Researcher: The target is a DUF3408 domain-containing protein from Bacteroidota.

Target sequence: MMKNAKQKPEKALRTAQYKSKFLAPTTFLARNGKTVYISKEFHQKLSQLVFMLGGRKLTLADYIHNLLQHHFDDFGAEMREVYNNSEKLNF

Starting minibinder sequence: SNEEISIDELMERVKEKILKSYKGIELVYKSEDLLVFENDDHKISVEKIAKDTLFIVGAKKINGKLKPKVLIQHVKANDPDFELKLPQ

Predicted complex (target, then binder):
Amino acid sequence: MMKNAKQKPEKALRTAQYKSKFLAPTTFLARNGKTVYISKEFHQKLSQLVFMLGGRKLTLADYIHNLLQHHFDDFGAEMREVYNNSEKLNF
Amino acid sequence: SNEEISIDELMERVKEKILKSYKGIELVYKSEDLLVFENDDHKISVEKIAKDTLFIVGAKKINGKLKPKVLIQHVKANDPDFELKLPQ
Repeated sequence: MMKNAKQKPEKALRTAQYKSKFLAPTTFLARNGKTVYISKEFHQKLSQLVFMLGGRKLTLADYIHNLLQHHFDDFGAEMREVYNNSEKLNF
Repeated sequence: SNEEISIDELMERVKEKILKSYKGIELVYKSEDLLVFENDDHKISVEKIAKDTLFIVGAKKINGKLKPKVLIQHVKANDPDFELKLPQ
């Protein structure tokens, strides 16, 4: 139990972070959203992943909402930088 | 024609078809937008994914574990006479 505690918590922490960020129910309801087509391959993978990992309460809409939220959180600064550079190019 | 029904009525029809087609399956979770059915041999979910569309996923179990191969069906409110195409 105490062997390699430093290394074991890092892997367990990453797994726990994945679960808490992506496998959490949301307040978003797909019937209130807007649609776009995604590739059939990604649709199949997401559908399988959510069904297998989501327990009895996670929807496909929840998972995609969390995925998109993560992307904006993760790359928000870079998105703003790219936007600001495109504005400078207009002068 | 007049074949379109409400999404809630469509969900009820899907529920009835699942309960009829899968012996001993139980509704184990229900919310406004999600139904989950499960027994020793199958798991099936029914999700409102749009105003007029249900997203249905089903899989078989082997030794109590879900097989990774899932079957997916979308059912539209304007096609209420659909045929259920989930794993037996």

Modeller: None of these binders has been made or assayed; all structures and binding effects are predictions.

Researcher: Following Lys48→Asp + Ile49→Val + Ala59→Val, how does the binder compare with the starting design?

Modeller: It is predicted to bind worse, so the start remains the parent. There, binder Lys48 sits near the similarly charged target Arg31, Ile49 grazes target Ala30 and Leu60, and Ala59 rests against target Phe51. Aspartate might seem a better neighbour for arginine, but the variant cannot be placed reliably, leaving the loss unexplained.

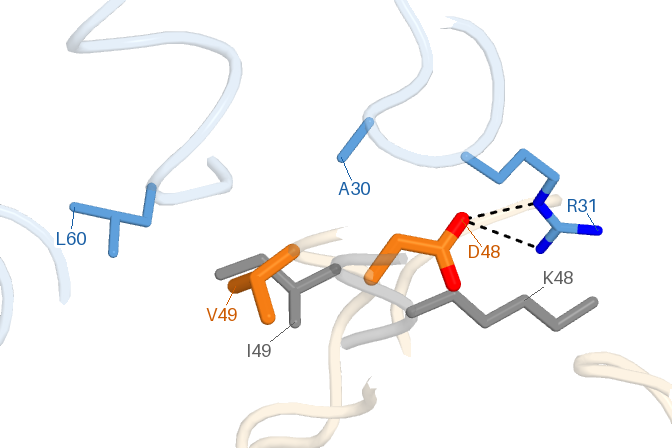
Lys48→Asp and Ile49→Val near target Ala30, Arg31 and Leu60, with old side chains gray, new ones orange and target residues blue. Each close-up shows one of several predicted models, with close polar atoms joined by dashes; some don't hold up in repeat predictions, and the text doesn't count them.

Researcher: How would binding shift with Lys43→Ile + Ile49→Val + Ile72→Phe?

Modeller: It is expected to weaken greatly. Lys43, on binder strand 3, hydrogen-bonds to the backbone of target Phe51 and Gly55, which an isoleucine side chain cannot do. Binder Ile72 lies against target Ser47, where phenylalanine needs more room. Either could matter, but no dependable complex emerges.

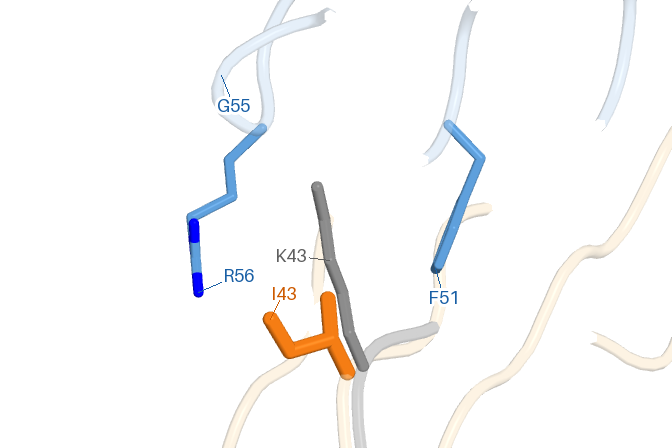
Lys43→Ile beside target Phe51, Gly55 and Arg56.

Researcher: Does Leu34→Phe + Glu47→Ser + Lys67→Ile retain, exceed or fall short of the parent's binding?

Modeller: It falls short in the prediction, with its position on the target uncertain. Binder Leu34 normally meets target Lys57 and Thr59, Glu47 hydrogen-bonds to the backbone of target Leu60 and Ala61, and Lys67 hardly reaches target Met52. Serine may be too short to replace glutamate's bonds.

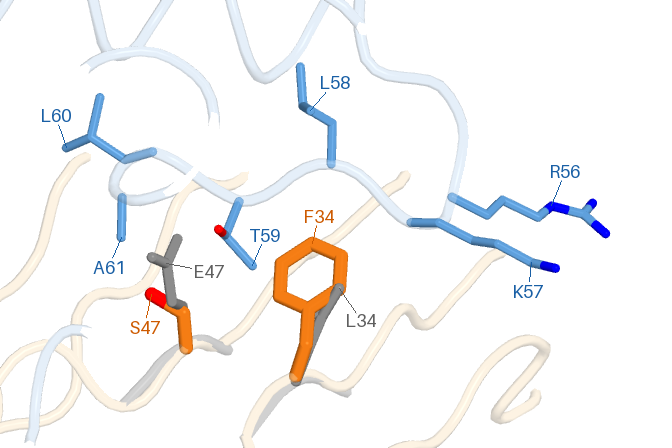
Leu34→Phe + Glu47→Ser, overlaid on the parent's pose, along target Arg56 to Ala61.

Researcher: If Tyr29→Asn + Phe55→Asn were built, would it beat the parent?

Modeller: Yes, according to the prediction, and it becomes the parent. On binder strand 1, Tyr29 leans on target Arg56 and Lys57; Asn29 keeps the Arg56 contact and hydrogen-bonds to its backbone. On strand 4, Phe55 covers target His43, Ser47 and Leu60, whereas Asn55 hydrogen-bonds to Ser47. Binder Ile72 and His74 also gain contact with target Gln44 and His43, respectively. Compact polar groups may suit these polar partners better than rings do, though neither mutation is isolated.

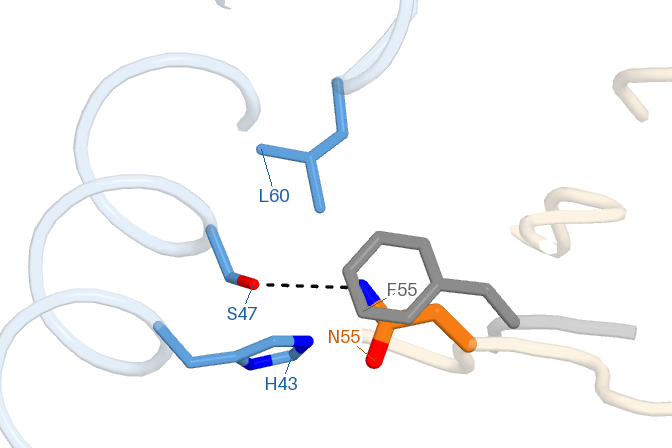
Phe55→Asn among target His43, Ser47 and Leu60.

Researcher: How does Val28→Glu + Lys43→Gln + Val70→Leu compare with this new parent?

Modeller: Its predicted binding is worse. Binder positions 28 and 29 both stop packing against target Arg56, despite glutamate's complementary charge. Gln43 still touches target Phe51 but lacks lysine's bonds to the backbone, while Leu70 keeps valine's contacts with target Gln48 and Phe51. The lost interactions plausibly explain the decline.

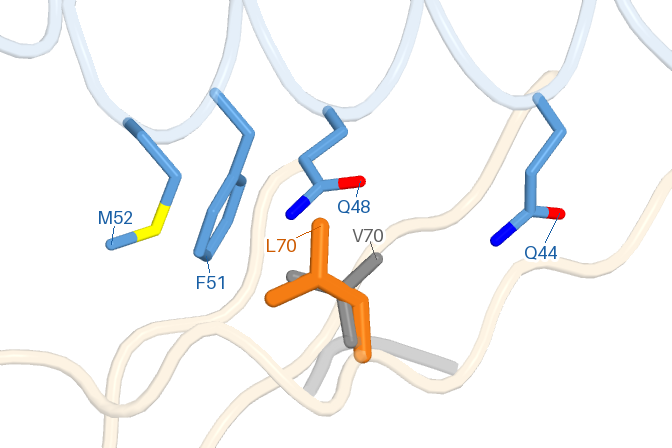
Val70→Leu near target Gln44, Gln48, Phe51 and Met52.

Researcher: How would binding shift with Lys67→Asp alone?

Modeller: It is predicted to strengthen, and Asp67 is carried forward. Either side chain in this binder loop only brushes target Met52, so the contacts do not explain the gain. A more negative binder might suit this positively charged site, but that is an inference.

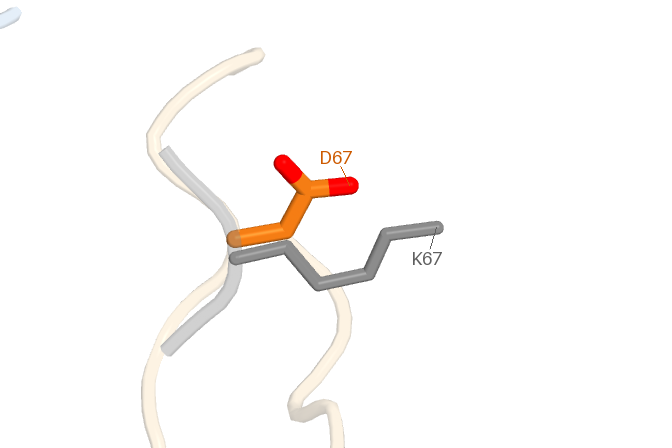
Lys67→Asp, with no target residue close enough to be drawn.

Researcher: Does Ile72→Phe retain, exceed or fall short of the parent's binding?

Modeller: It is computed to fall short. Ile72, on binder strand 5, fits against Gln44 and Ser47 of a target helix. Phenylalanine keeps both and reaches target Gln48 too. Extra contact need not help: a large ring may sit awkwardly on this polar surface.

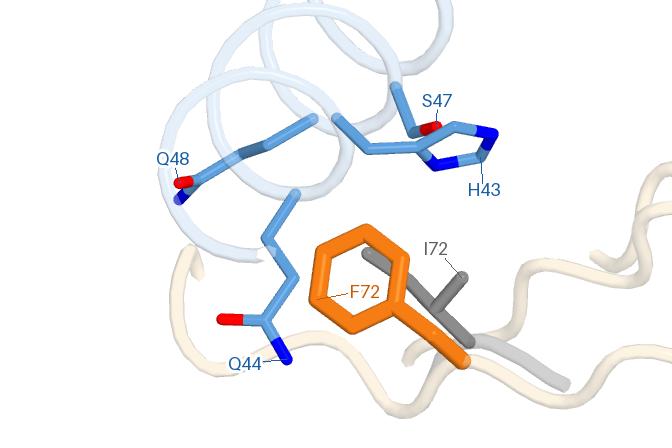
Ile72→Phe beside target His43, Gln44, Ser47 and Gln48.

Researcher: Would a binder built with Leu34→Ile + Gly58→Met + Pro68→Phe beat the parent?

Modeller: No, it is expected to fall far short. On binder strand 2, Ile34 keeps target Thr59 but loses Lys57, perhaps because it branches differently from leucine. Met58, like glycine, scarcely meets target Phe51. Phe68 preserves the loop's backbone hydrogen bond to target Gln48 and adds packing there. These modest changes leave the size of the loss unexplained.

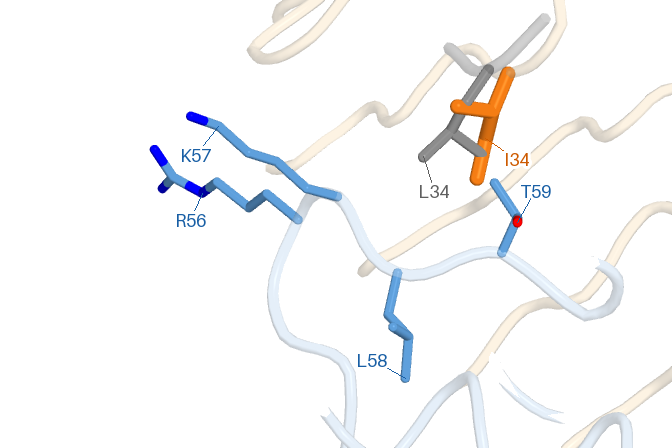
Leu34→Ile beside target Arg56, Lys57, Leu58 and Thr59.

Researcher: Following Asp33→Ser + Lys48→Val + His74→Gln, how does the binder compare?

Modeller: It is predicted to bind better and becomes the parent. Ser33 gives up aspartate's salt bridge to target Arg31, but Asp8 on binder helix 1 forms one instead, and Val48 removes a positive charge near that arginine. Binder Glu32 gains contact with target Leu29 and a backbone hydrogen bond to Arg31. Gln74 keeps histidine's hydrogen bond to target His43 without its packing. Reduced repulsion may contribute, though no single mutation can take the credit.

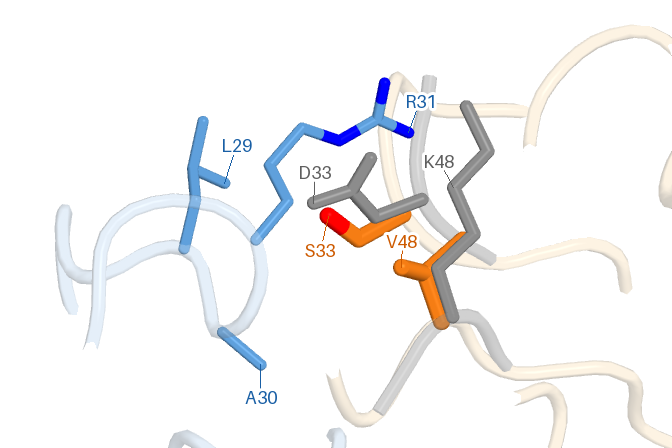
Asp33→Ser and Lys48→Val around target Leu29, Ala30 and Arg31.

Researcher: What would happen to binding with Ser33→Arg?

Modeller: Modelled binding weakens sharply, and the variant has no reliable placement. Ser33 sits in a binder loop at the fringe of target Leu29 and Arg31. Arginine would bring bulk and positive charge there, probably repelling the target's arginine.

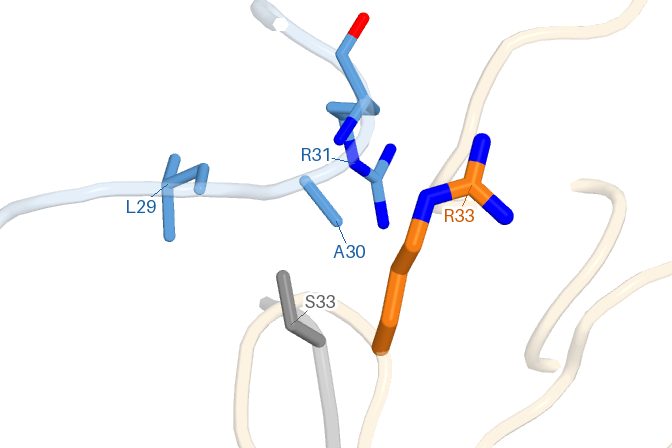
Ser33→Arg, overlaid on the parent's pose, near target Leu29, Ala30 and Arg31.

Researcher: Does Leu34→Gly + Glu47→Pro + Gly58→Ser match, exceed or trail the parent?

Modeller: It trails far behind in predicted binding. Gly34 loses leucine's contacts with target Lys57 and Thr59. Pro47 only skims Thr59, forfeits the bonds to target Leu60 and Ala61, and may distort binder strand 3, since proline lacks a backbone amide hydrogen. Binder position 58 stays marginal to target Phe51.

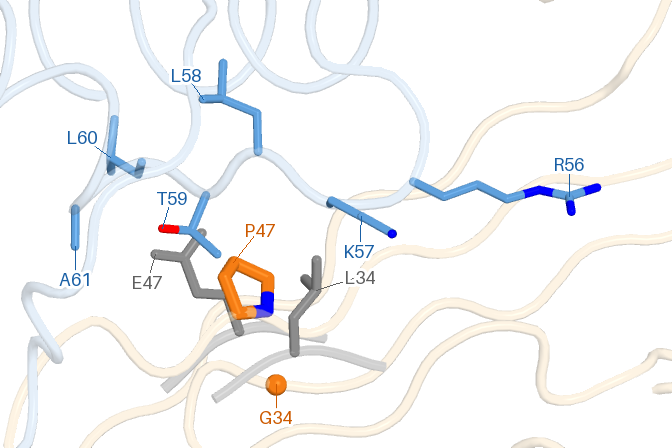
Glu47→Pro and Leu34→Gly along target Arg56 to Ala61.

Researcher: Assuming Glu47→His + Val57→Leu + Ala59→Met were built, would it beat the parent?

Modeller: No, the prediction is much worse. His47 keeps the bond to target Leu60's backbone but not Ala61's. Leu57 and Met59 still meet target Phe51 and extend to target Ser47 and Met52, respectively, yet binder Leu66 and Val70 lose Phe51. The larger side chains may push their neighbours off that ring.

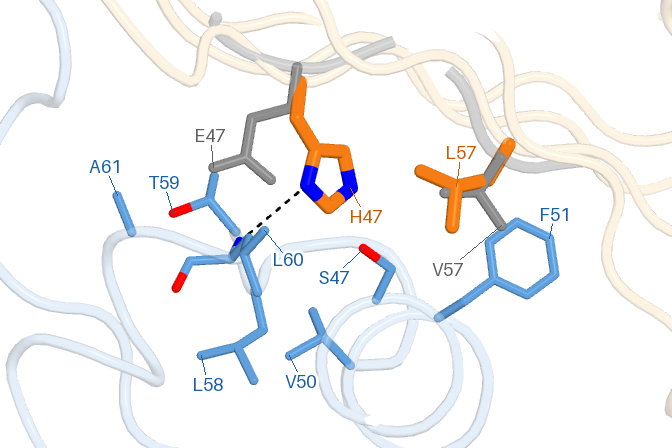
Glu47→His and Val57→Leu with target Ser47, Phe51, Thr59, Leu60 and Ala61.

Researcher: How does binding compare after Leu34→Trp + Glu47→Val?

Modeller: It is predicted to be far worse, with no trustworthy bound arrangement. Valine cannot reproduce glutamate's hydrogen bonds to target Leu60 and Ala61, and tryptophan may be too large for leucine's place against target Lys57 and Thr59.

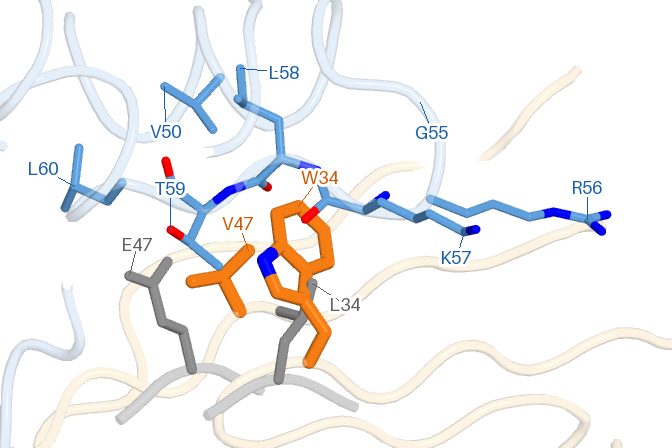
Leu34→Trp + Glu47→Val, overlaid on the parent's pose, near target Lys57, Thr59 and Leu60.

Researcher: How would binding shift if the binder took on Glu38→Trp + Lys51→Glu?

Modeller: It is expected to drop steeply. Glu38, on binder strand 2, forms a salt bridge with target Arg56, and binder Lys51 lies against target Arg31. Tryptophan cannot keep that bridge, a possible cause, although the variant's own contacts are too uncertain to read.

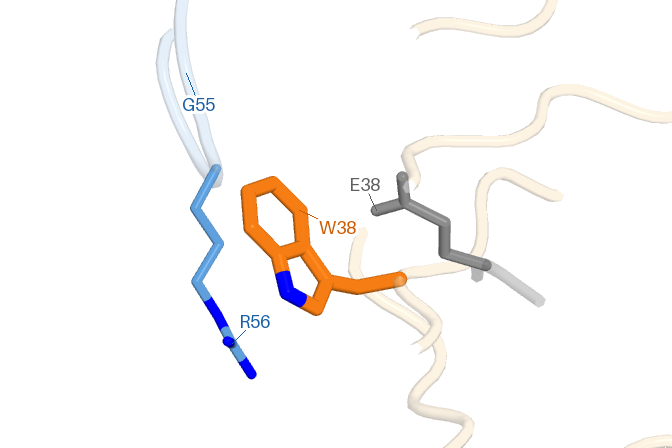
Glu38→Trp beside target Gly55 and Arg56.

Researcher: Does Lys43→Tyr + Asn55→Asp + Gly58→Glu retain, exceed or fall short of the parent's binding?

Modeller: It is computed to fall far short. Tyr43 trades lysine's bonds to the backbone of target Phe51 and Gly55 for bonding to Arg56. Asp55 switches its hydrogen bond from target Ser47 to His43, while Glu58 remains peripheral. Binder Val28, Ile72 and Gln74 lose their respective interactions with target Arg56, Ser47 and His43. New contacts from binder Val70 and Ile72 apparently do not compensate.

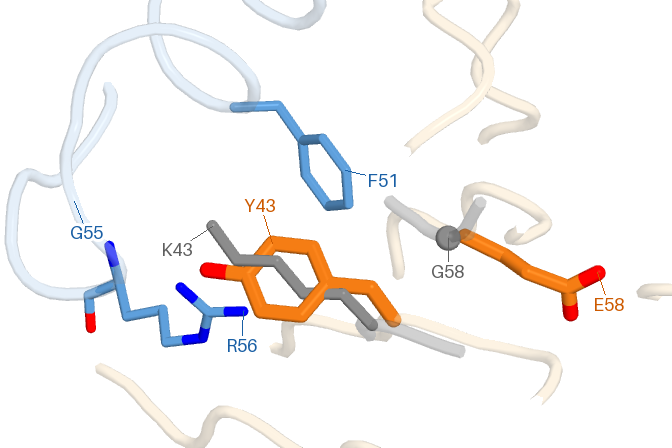
Lys43→Tyr and Gly58→Glu near target Phe51, Gly55 and Arg56.

Researcher: Would Glu32→Asp + Ala59→Gln + Ile72→Val, once built, outdo the parent?

Modeller: No, its expected binding is much weaker. Asp32 keeps the backbone hydrogen bond to target Arg31 but loses target Leu29, and Val72 retains isoleucine's partners. Gln59 reaches target Met52 as well as Phe51, while binder Leu66 leaves Phe51. That echoes the variant with Ala59→Met and suggests space there is tight.

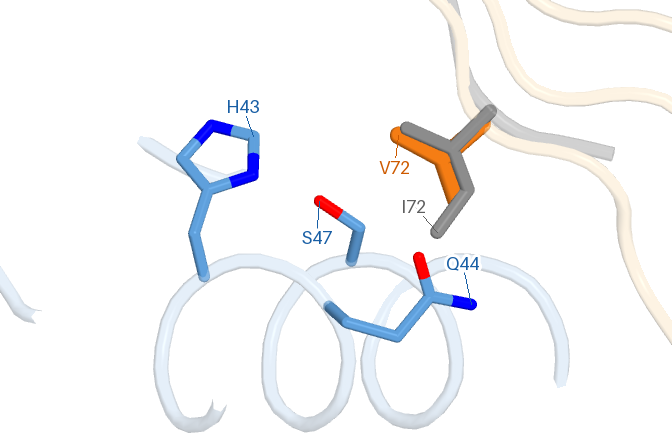
Ile72→Val beside target His43, Gln44 and Ser47.

Researcher: Following Lys51→Asp + Asn55→Arg, how does the binder compare?

Modeller: It is predicted to bind far worse, and where it would sit is unclear. In the parent, Lys51 contacts target Arg31 and Asn55 hydrogen-bonds to target Ser47. Aspartate may be too short for the first role, or arginine too long for the second.

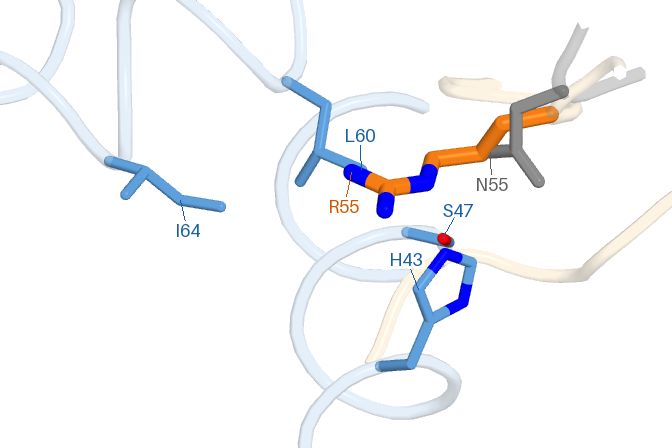
Asn55→Arg, overlaid on the parent's pose, among target His43, Ser47, Leu60 and Ile64.

Researcher: How would Glu47→Leu + Pro68→Ser shift binding?

Modeller: Modelled binding weakens greatly, with no convincing complex. Leucine's side chain cannot accept hydrogen bonds from target Leu60 and Ala61. Binder Pro68 bonds to target Gln48 through its backbone, which serine could also do, though perhaps from a floppier loop.

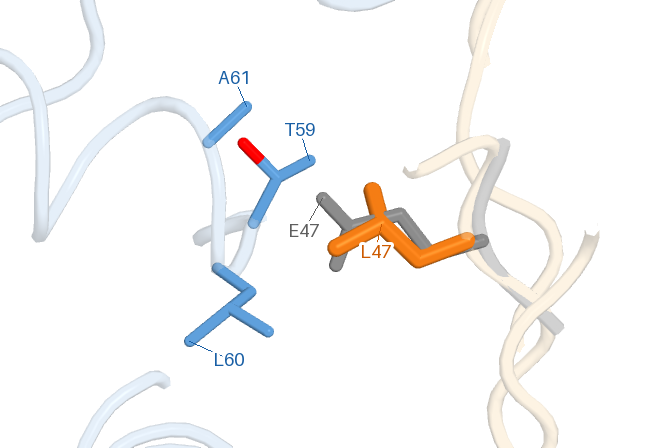
Glu47→Leu, overlaid on the parent's pose, beside target Thr59, Leu60 and Ala61.

Researcher: Which design comes out best overall?

Modeller: The one carrying Tyr29→Asn + Asp33→Ser + Lys48→Val + Phe55→Asn + Lys67→Asp + His74→Gln. It is predicted to bind far better than the start, with a confidently modelled interface.

Its sequence: SNEEISIDELMERVKEKILKSYKGIELVNKSESLLVFENDDHKISVEVIAKDTLNIVGAKKINGKLDPKVLIQQVKANDPDFELKLPQ

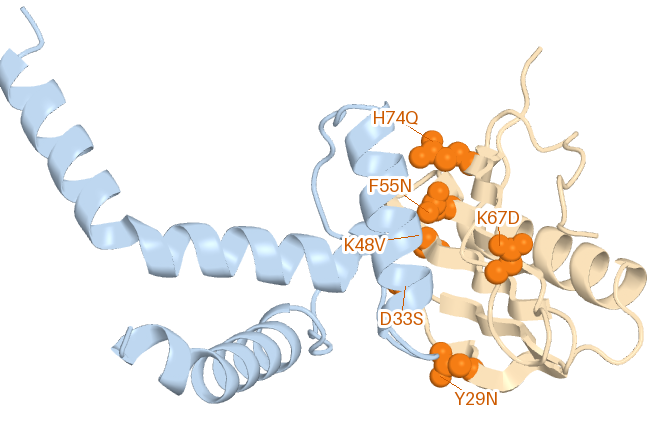
The whole final complex, with the target pale blue, the binder pale orange and side chains that differ from the start as orange spheres.

Researcher: What does this target want from a binder?

Modeller: The predictions favor hydrogen bonds to the target's exposed backbone: from binder Glu47 to target Leu60 and Ala61, Lys43 to target Phe51 and Gly55, and Asn29 to target Arg56. They favor a snug nonpolar surround for target Phe51, made of binder Val57, Ala59, Leu66 and Val70, and leucine at binder position 34 against target Lys57 and Thr59. Along target His43, Gln44 and Ser47, the preferred design places neutral amides, Asn55 and Gln74, with the moderately sized Ile72.

Charge appears to matter too. Binder Glu38 and Asp8 pair with target Arg56 and Arg31, positions 33 and 48 are neutral in the best design, and aspartate is favored over lysine at 67.

The clearest things to avoid are arginine at binder position 33 and phenylalanine at 72, each unfavorable alone. Replacing binder Leu34, Lys43 or Glu47, or enlarging Gly58 or Ala59, always accompanies weaker predicted binding, but only alongside other mutations, so each individual cost is less certain.